# Editing a minibinder against a bacterial dephospho-CoA kinase

Target, a bacterial dephospho-CoA kinase: MNIGICGKAGTGKTVVADHLVKRYGYKRHAVADEVKRIAVRLFKMKKKDRKLLQDIGFKMREIRPTIWIDFLVDQIKGKDRIVVDDIRYPNEYEALKGEGFKIIRVVADREICIKRLSKRDGTAAVERLDDESETAMDEAKIENILDGNLPLEEMLTQLDELLISLSKK

Starting binder: MTEEERRKDERRAEIGQGRYKLYKQRERFLYENGLDEGSPENNSDETAEELLRIMDEFEREFEEFDKALEAL

Backbone model:
């Protein structure tokens, strides 16, 4: 069973991906992985450059809106126990669904997300919650919801129960 | 559970522990070199060629764990 994770920054989706890797032997793939590789290889990026990464991501999508997800799908074709944890756009969601992925949305209250982001990345990171890349999935109808407000162990128990339910379909 | 099934489960757990350790090493590498969203704005001490070599090495090591799991 392949899993996609959708969720805003600060909801706990990294914790979900980590658990799938550790407990269930999943292999993590990110849509952004090829963006980062291009930044290093072609632009010789040696330090965090958010602007460069956003520009690479955006400009290639202007050429072909699905370019990054198409590449990811080609890399994982025919594989199982894959988790993709950085779904940001509806066309990525639709492509992964078309490959048979089960998509889980991690949700948490905005105030909790703000608190987590401010503590980890500073107050400037809070403005990212309103970026297009963080809001593009707001209206997508995703049936599998995970409560990111819960304490860690309770959220992971909910995840384990959800995975059992999904494996029976 | 048969003896064979139990041995396979134990071997899978061993491979999984090593694979998870590799996964955490990769995450630390990305963070330390500005390739994670939470990374500080430090310069990496590595050249771009060295970063790519290390990224490729992680991929190769993951492939070895995947082959070991498939062989069970």
């Amino acid at each position: 069973m392949n899993i996609g994770i959708c969720g805003k920054a600060g909801t706990g989706k990294t914790v979900v991906a980590d658990h799938l890797v550790k407990r269930y032997g999943y292999k993590r793939h990110a849509v952004a992985d090829e963006v980062k590789r291009i930044a290093v290889r072609l632009f010789k990026m040696k330090k965090k450059d958010r602007k460069l990464l956003q520009d690479i991501g955006f400009k290639m999508r202007e050429i072909r809106p699905t370019i990054w997800i198409d590449f990811l799908v080609d890399q994982i074709k025919g594989k199982d126990r894959i988790v993709v944890d950085d779904i940001r756009y509806p066309n990525e969601y639709e492509a992964l669904k078309g490959e048979g992925f089960k998509i889980i949305r991690v949700v948490a209250d905005r105030e909790i997300c703000i608190k987590r982001l401010s503590k980890r990345d500073g107050t400037a990171a809070v403005e990212r919650l309103d970026d297009e890349s963080e809001t593009a999935m707001d209206e997508a109808k995703i049936e599998n919801i995970l409560d990111g407000n819960l304490p860690l162990e309770e959220m992971l128990t909910q995840l384990d129960e959800l995975l059992i339910s999904l494996s029976k379909k | 559970m048969t003896e064979e099934e139990r041995r396979k489960d134990e071997r899978r757990a061993e491979i999984g522990q090593g694979r998870y350790k590799l996964y955490k090493q990769r995450e630390r590498f990305l963070y330390e070199n500005g390739l994670d969203e939470g990374s500080p704005e430090n310069n990496s001490d590595e050249t771009a060629e060295e970063l790519l070599r290390i990224m490729d090495e992680f991929e190769r090591e993951f492939e070895e764990f995947d082959k070991a799991l498939e062989a069970l």

All structures and binding outcomes described here were predicted by computer, not measured.

## G34->Q

The edit G34->Q was predicted to be deleterious. In the binder's loop, G34 had only grazed target M45 and K48, and with glutamine the binder could not be placed reliably. The loop may need glycine's small size or backbone freedom here.

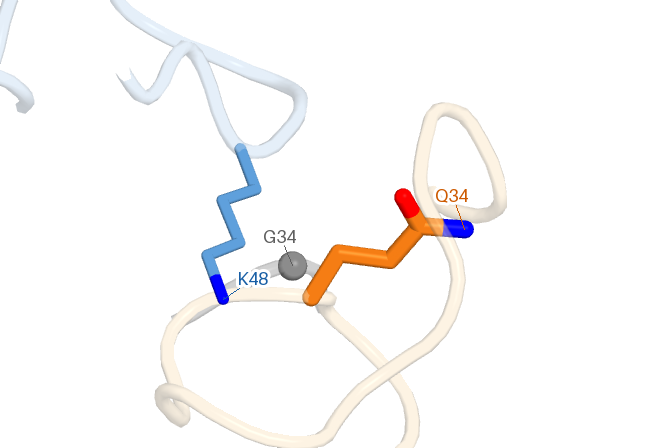
G34->Q near target K48, with the old side chain in gray, the new one in orange and target residues in blue. These views use one predicted model apiece and draw its polar contacts as dashes; some don't hold up in repeat predictions, and the text doesn't count them.

## L35->D

With L35->D, the modelled interaction got much weaker. This loop leucine had rested against target V40 and made a backbone hydrogen bond to target K36. The variant had no dependable binding position, probably because a short, charged side chain could not replace leucine's hydrophobic contact.

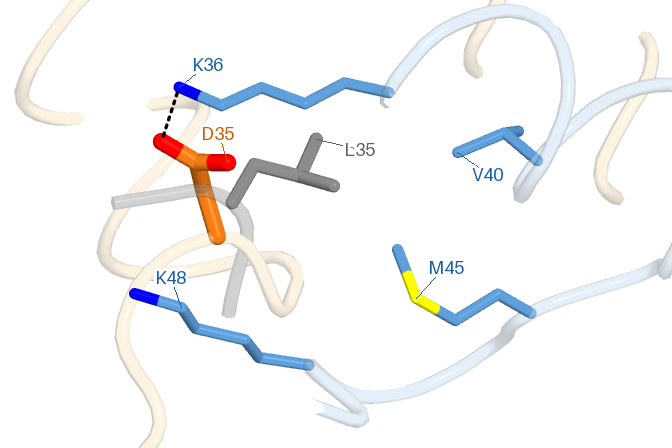
L35->D with target K36, V40, M45 and K48.

## R19->L

R19->L ranked far worse than the baseline. From helix 1, the arginine had lain along target K27 and hydrogen-bonded to the backbone of target G25 and Y26. Leucine's side chain cannot donate such bonds, which may explain why the binder's placement became uncertain.

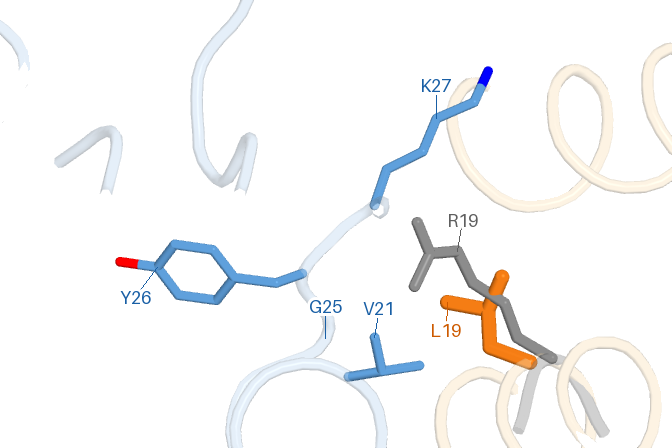
R19->L, laid onto the earlier pose, with target V21, G25, Y26 and K27.

## M55->Q

M55->Q was predicted to be strongly deleterious. The methionine, in helix 2, had leaned on target R37, and no trustworthy complex emerged without it. Glutamine is similar in length but polar, so the loss suggests that this contact used the nonpolar stem of the arginine.

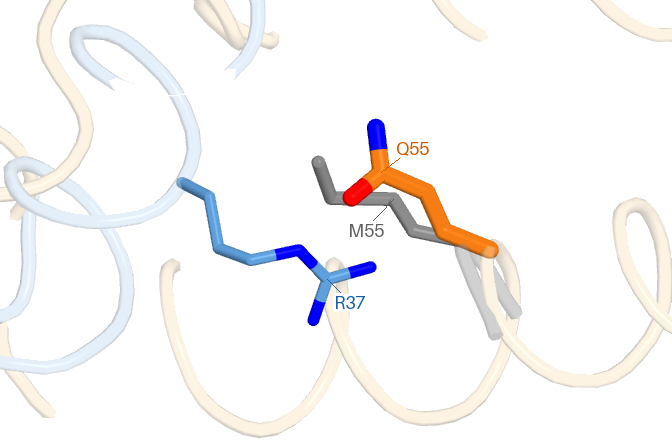
M55->Q, laid onto the earlier pose, with target R37.

## N42->K

The variant N42->K ranked better and became the baseline. In the loop, N42 had brushed target K46, K47 and K48, and the new lysine only brushed K46 and K47. Nearby, binder S39 settled against target K48 and binder S44 against target K46. Adding a positive charge beside lysines is not an obvious gain, so the benefit may have come indirectly from a better seated loop.

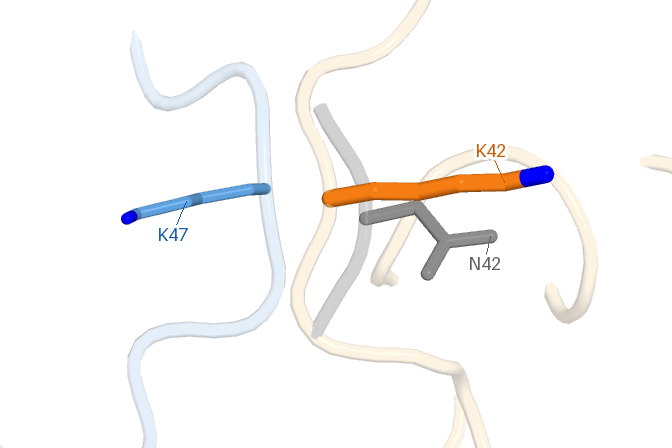
N42->K with target K47.

## S39->N

After S39->N, the modelled interaction was far weaker. The loop serine had nestled against target K48 and formed a backbone hydrogen bond with it, whereas the variant found no convincing placement. Asparagine is larger and may not have fitted so close an approach.

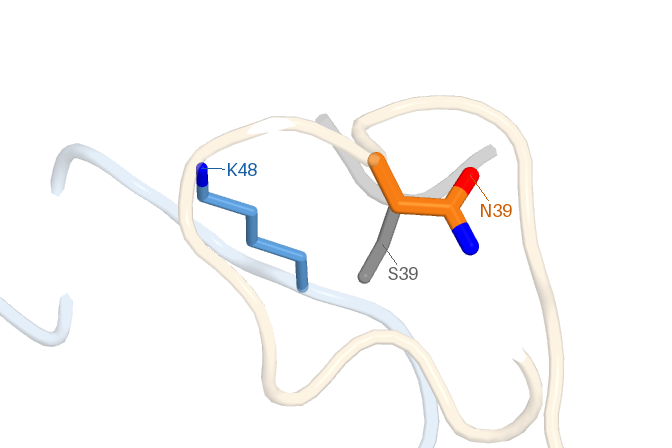
S39->N with target K48.

## R26->L

R26->L was predicted to be deleterious. This helix 1 arginine had formed a salt bridge with target D33, although it also sat near the like charge of target R28. Leucine made no lasting contact. Binder Y23 gained a hydrogen bond to target R28, but binder R19 lost its bond to target Y26, and binder Y20 let go of target D18. The salt bridge was apparently worth more than relief from the repulsion.

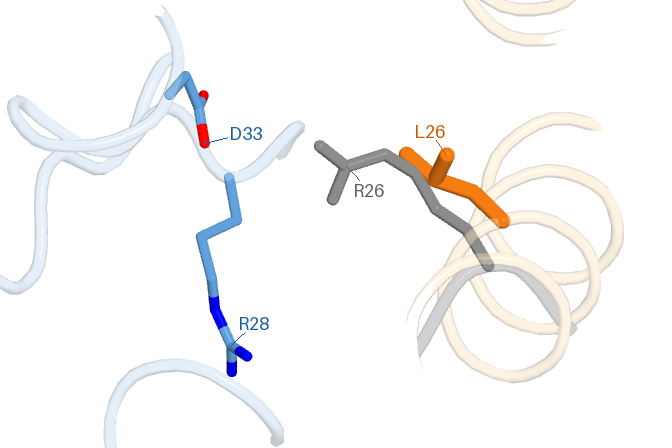
R26->L with target R28 and D33.

## R26->Y + L52->M

The pair R26->Y + L52->M ranked worse. Tyrosine, like leucine, gave up the bridge to target D33 without a stable replacement. In helix 2, M52 kept the leucine's contacts with target V40 and R41 but not with R37. Losing the bridge would fit both variants at position 26, though the methionine's share could not be separated.

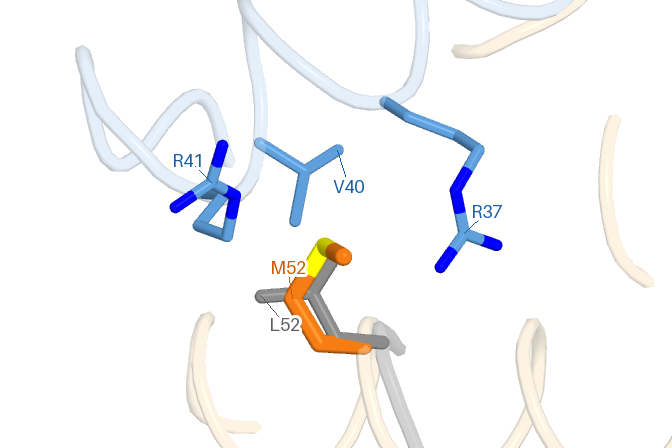
L52->M with target R37, V40 and R41.

## S44->W

S44->W was predicted to be highly deleterious. In the loop, tryptophan kept the serine's backbone-to-backbone hydrogen bond with target K46 and spread its side-chain contact from K46 to target M45 and K47. These contacts did not explain the loss, but they showed that touching more of the target need not improve a design.

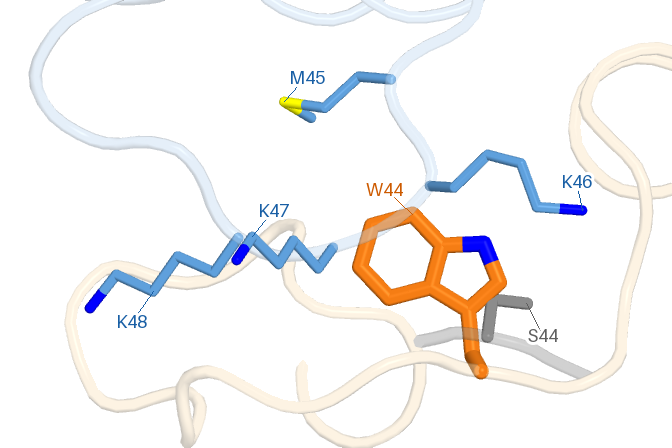
S44->W with target M45, K46, K47 and K48.

## F62->A

With F62->A, the modelled interaction got stronger, and the edit was carried forward. The helix 2 phenylalanine had only skimmed target K27, and alanine had no persistent contact. Binder R12 came to rest on target Y24 and R81, despite the latter's like charge, while binder Y20 and E37 lost hydrogen bonds and binder L52 left target R37. Removing a bulky ring may have let the helices resettle, but this mixed exchange gave no clear cause.

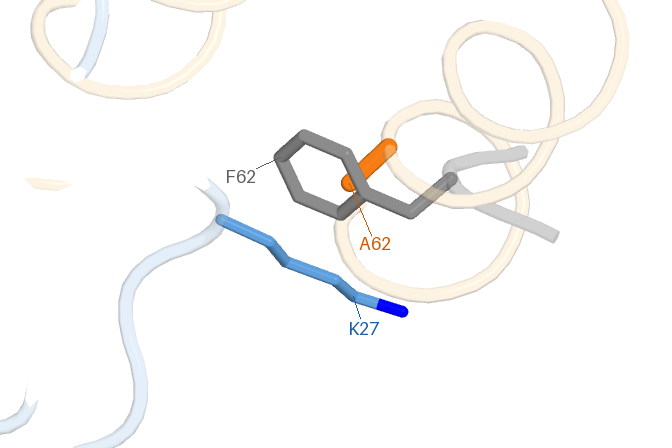
F62->A with target K27.

## M55->D

M55->D ranked far worse. Aspartate might have paired with target R37, where the methionine had rested, yet the complex could no longer be modelled with confidence. Both polar replacements at this position had fared badly, suggesting that nonpolar contact mattered more than a complementary charge.

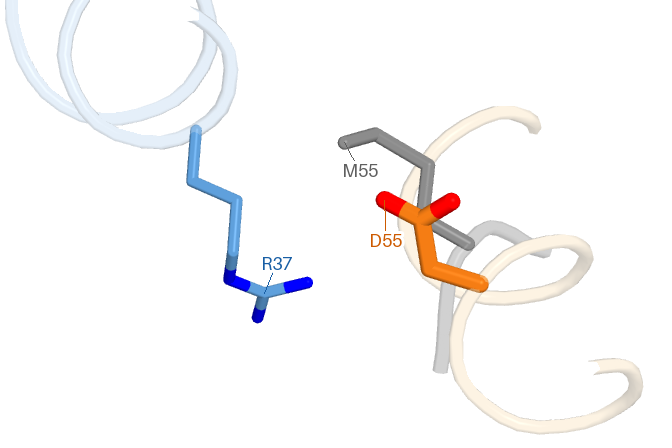
M55->D, laid onto the earlier pose, with target R37.

## L51->I + D66->Q

Together, L51->I + D66->Q were predicted to be beneficial, and both entered the baseline. In helix 2, isoleucine preserved the leucine's hydrophobic contact with target V40, while glutamine reduced the aspartate's salt bridge with target K27 to a glancing touch. In the loop, binder L35 added contact with target K36 and binder E37 regained its backbone hydrogen bond to target K48, though binder E46 lost one to target K46. The loop may have fitted better overall, but neither edit could be credited alone.

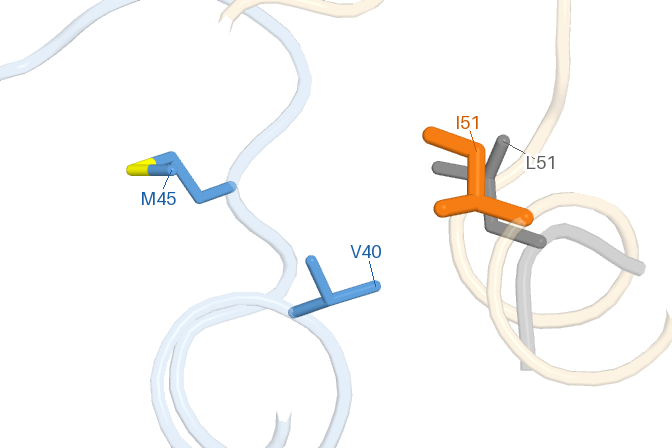
L51->I with target V40 and M45.

## A13->M + E37->D

A13->M + E37->D was predicted to be neutral, so the baseline stayed. In helix 1, methionine lay against target R23, which alanine had scarcely reached. In the loop, the shorter aspartate kept the glutamate's backbone bond to target K48 and salt bridge with target R128, but lost the bridge to target R50. Binder E27 also lost its bridge to target R28. Gains and losses may have cancelled, or each may have mattered little.

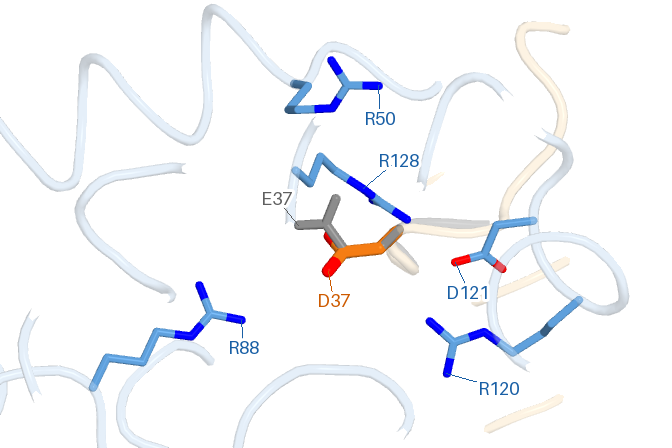
E37->D with target R50, R88, R120, D121 and R128.

## E41->D

E41->D ranked about the same and was not kept. The loop glutamate had lain against target K48, whereas aspartate formed a salt bridge with target K47. Either acid seemed to suit this lysine-rich stretch.

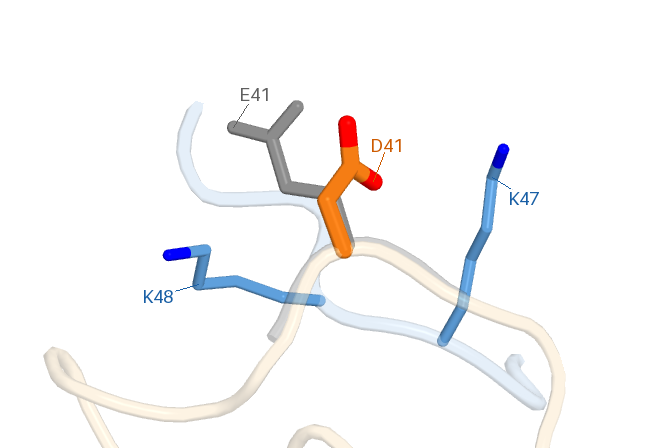
E41->D with target K47 and K48.

## Y23->N + L35->V

With Y23->N + L35->V, the modelled interaction became much weaker. The binder took a different pose. In helix 1, Y23 had covered target V21 and R28 and hydrogen-bonded to the R28 backbone, while asparagine merely grazed target D18 and K22. In the loop, V35 left the leucine's site at target K36, V40 and M45 and made a backbone hydrogen bond to target T14. Either loss of bulk could have dislodged the binder.

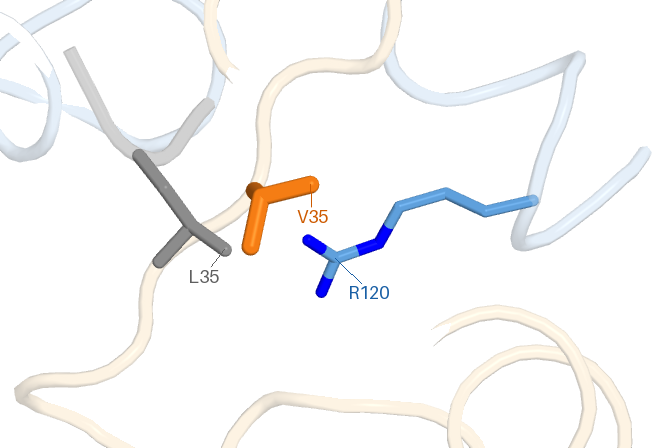
L35->V with target R120, the old binder laid onto the new pose.

## L35->V

On its own, L35->V also ranked far worse. No reliable arrangement replaced the leucine's hold on target K36, V40 and M45. This edit was therefore enough for a large loss, leaving the effect of Y23->N unknown. Valine is hydrophobic but, like aspartate, shorter than leucine, so the site probably required reach as well as nonpolar character.

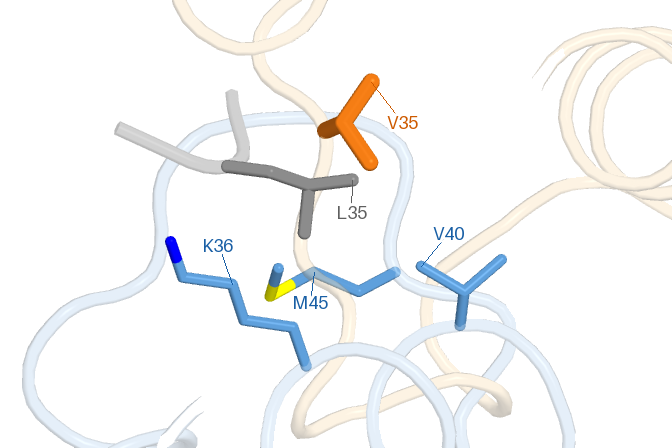
L35->V, laid onto the earlier pose, with target K36, V40 and M45.

## Q66->R

Q66->R was predicted to be strongly deleterious. The helix 2 glutamine had made only slight contact with target K27, yet arginine left the binder's position in doubt. Repulsion from that lysine was a plausible cause, since acidic and neutral residues had both been accommodated here.

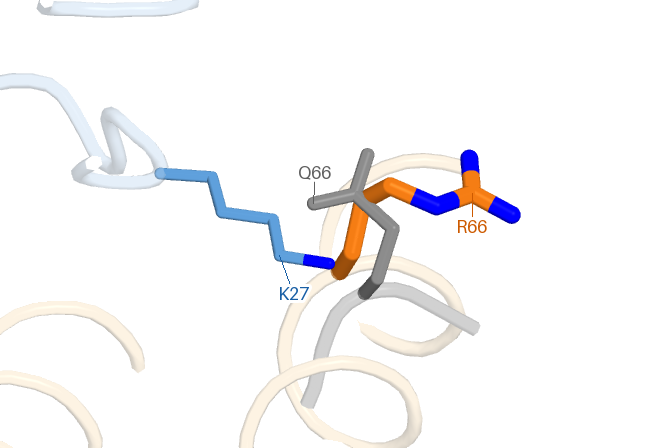
Q66->R with target K27.

## Y23->L

Y23->L left the modelled interaction essentially unchanged, and the baseline was retained. Leucine kept the tyrosine's contacts with target V21 and R28 but not its hydrogen bond. Binder R19 also lost its bond to target Y26, and binder E27 and E63 lost salt bridges with target R28 and K27, respectively. Hydrophobic coverage appeared to be sufficient at this helix 1 position.

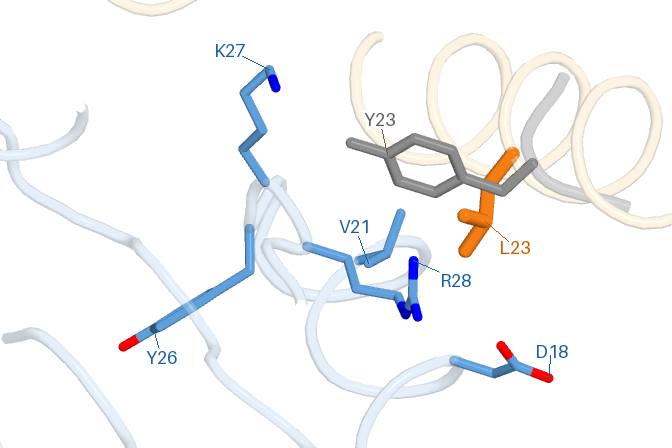
Y23->L with target D18, V21, Y26, K27 and R28.

## The resulting design

The best design carried N42->K + L51->I + F62->A + D66->Q. It ranked far better than the start, and its interface was predicted with confidence.

Final binder: MTEEERRKDERRAEIGQGRYKLYKQRERFLYENGLDEGSPEKNSDETAEEILRIMDEFEREAEEFQKALEAL

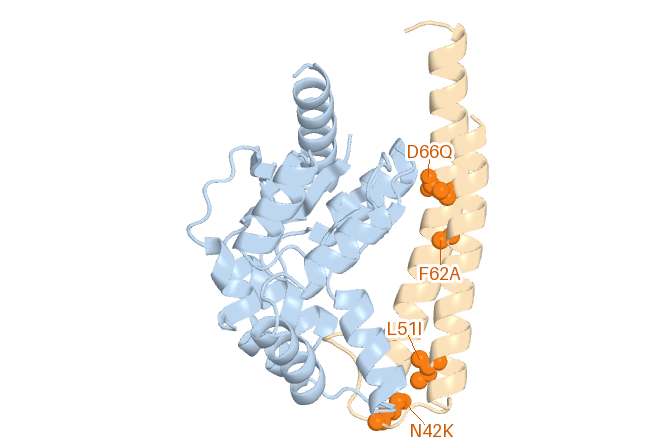
The whole final complex, with the target in pale blue, the binder in pale orange and side chains that differ from the start as orange spheres.

## What the predictions favor for this target

The predictions favored nonpolar contact around target K36, R37, V40 and M45. Binder position 35 did best with leucine and position 55 with methionine, while I51 and L52 also covered target V40. Shortening residue 35 or making residue 55 polar was heavily penalized.

On binder helix 1, the models favored arginine at 19, reaching the target backbone at Y26, and at 26, pairing with target D33. Position 23 accepted tyrosine or leucine over target V21 and R28.

Along target K46 to K48, the binder's loop did best with small residues at 34, 39 and 44, and with lysine rather than asparagine at 42. Either acid appeared acceptable at 41, and probably at 37, facing target R128.

Near target K27, alanine was preferred to phenylalanine at binder position 62, and arginine at 66 was strongly disfavored. Overall, the predictions favored preserving the hydrophobic and arginine anchors while avoiding extra bulk at the loop's small residues and added positive charge beside target K27.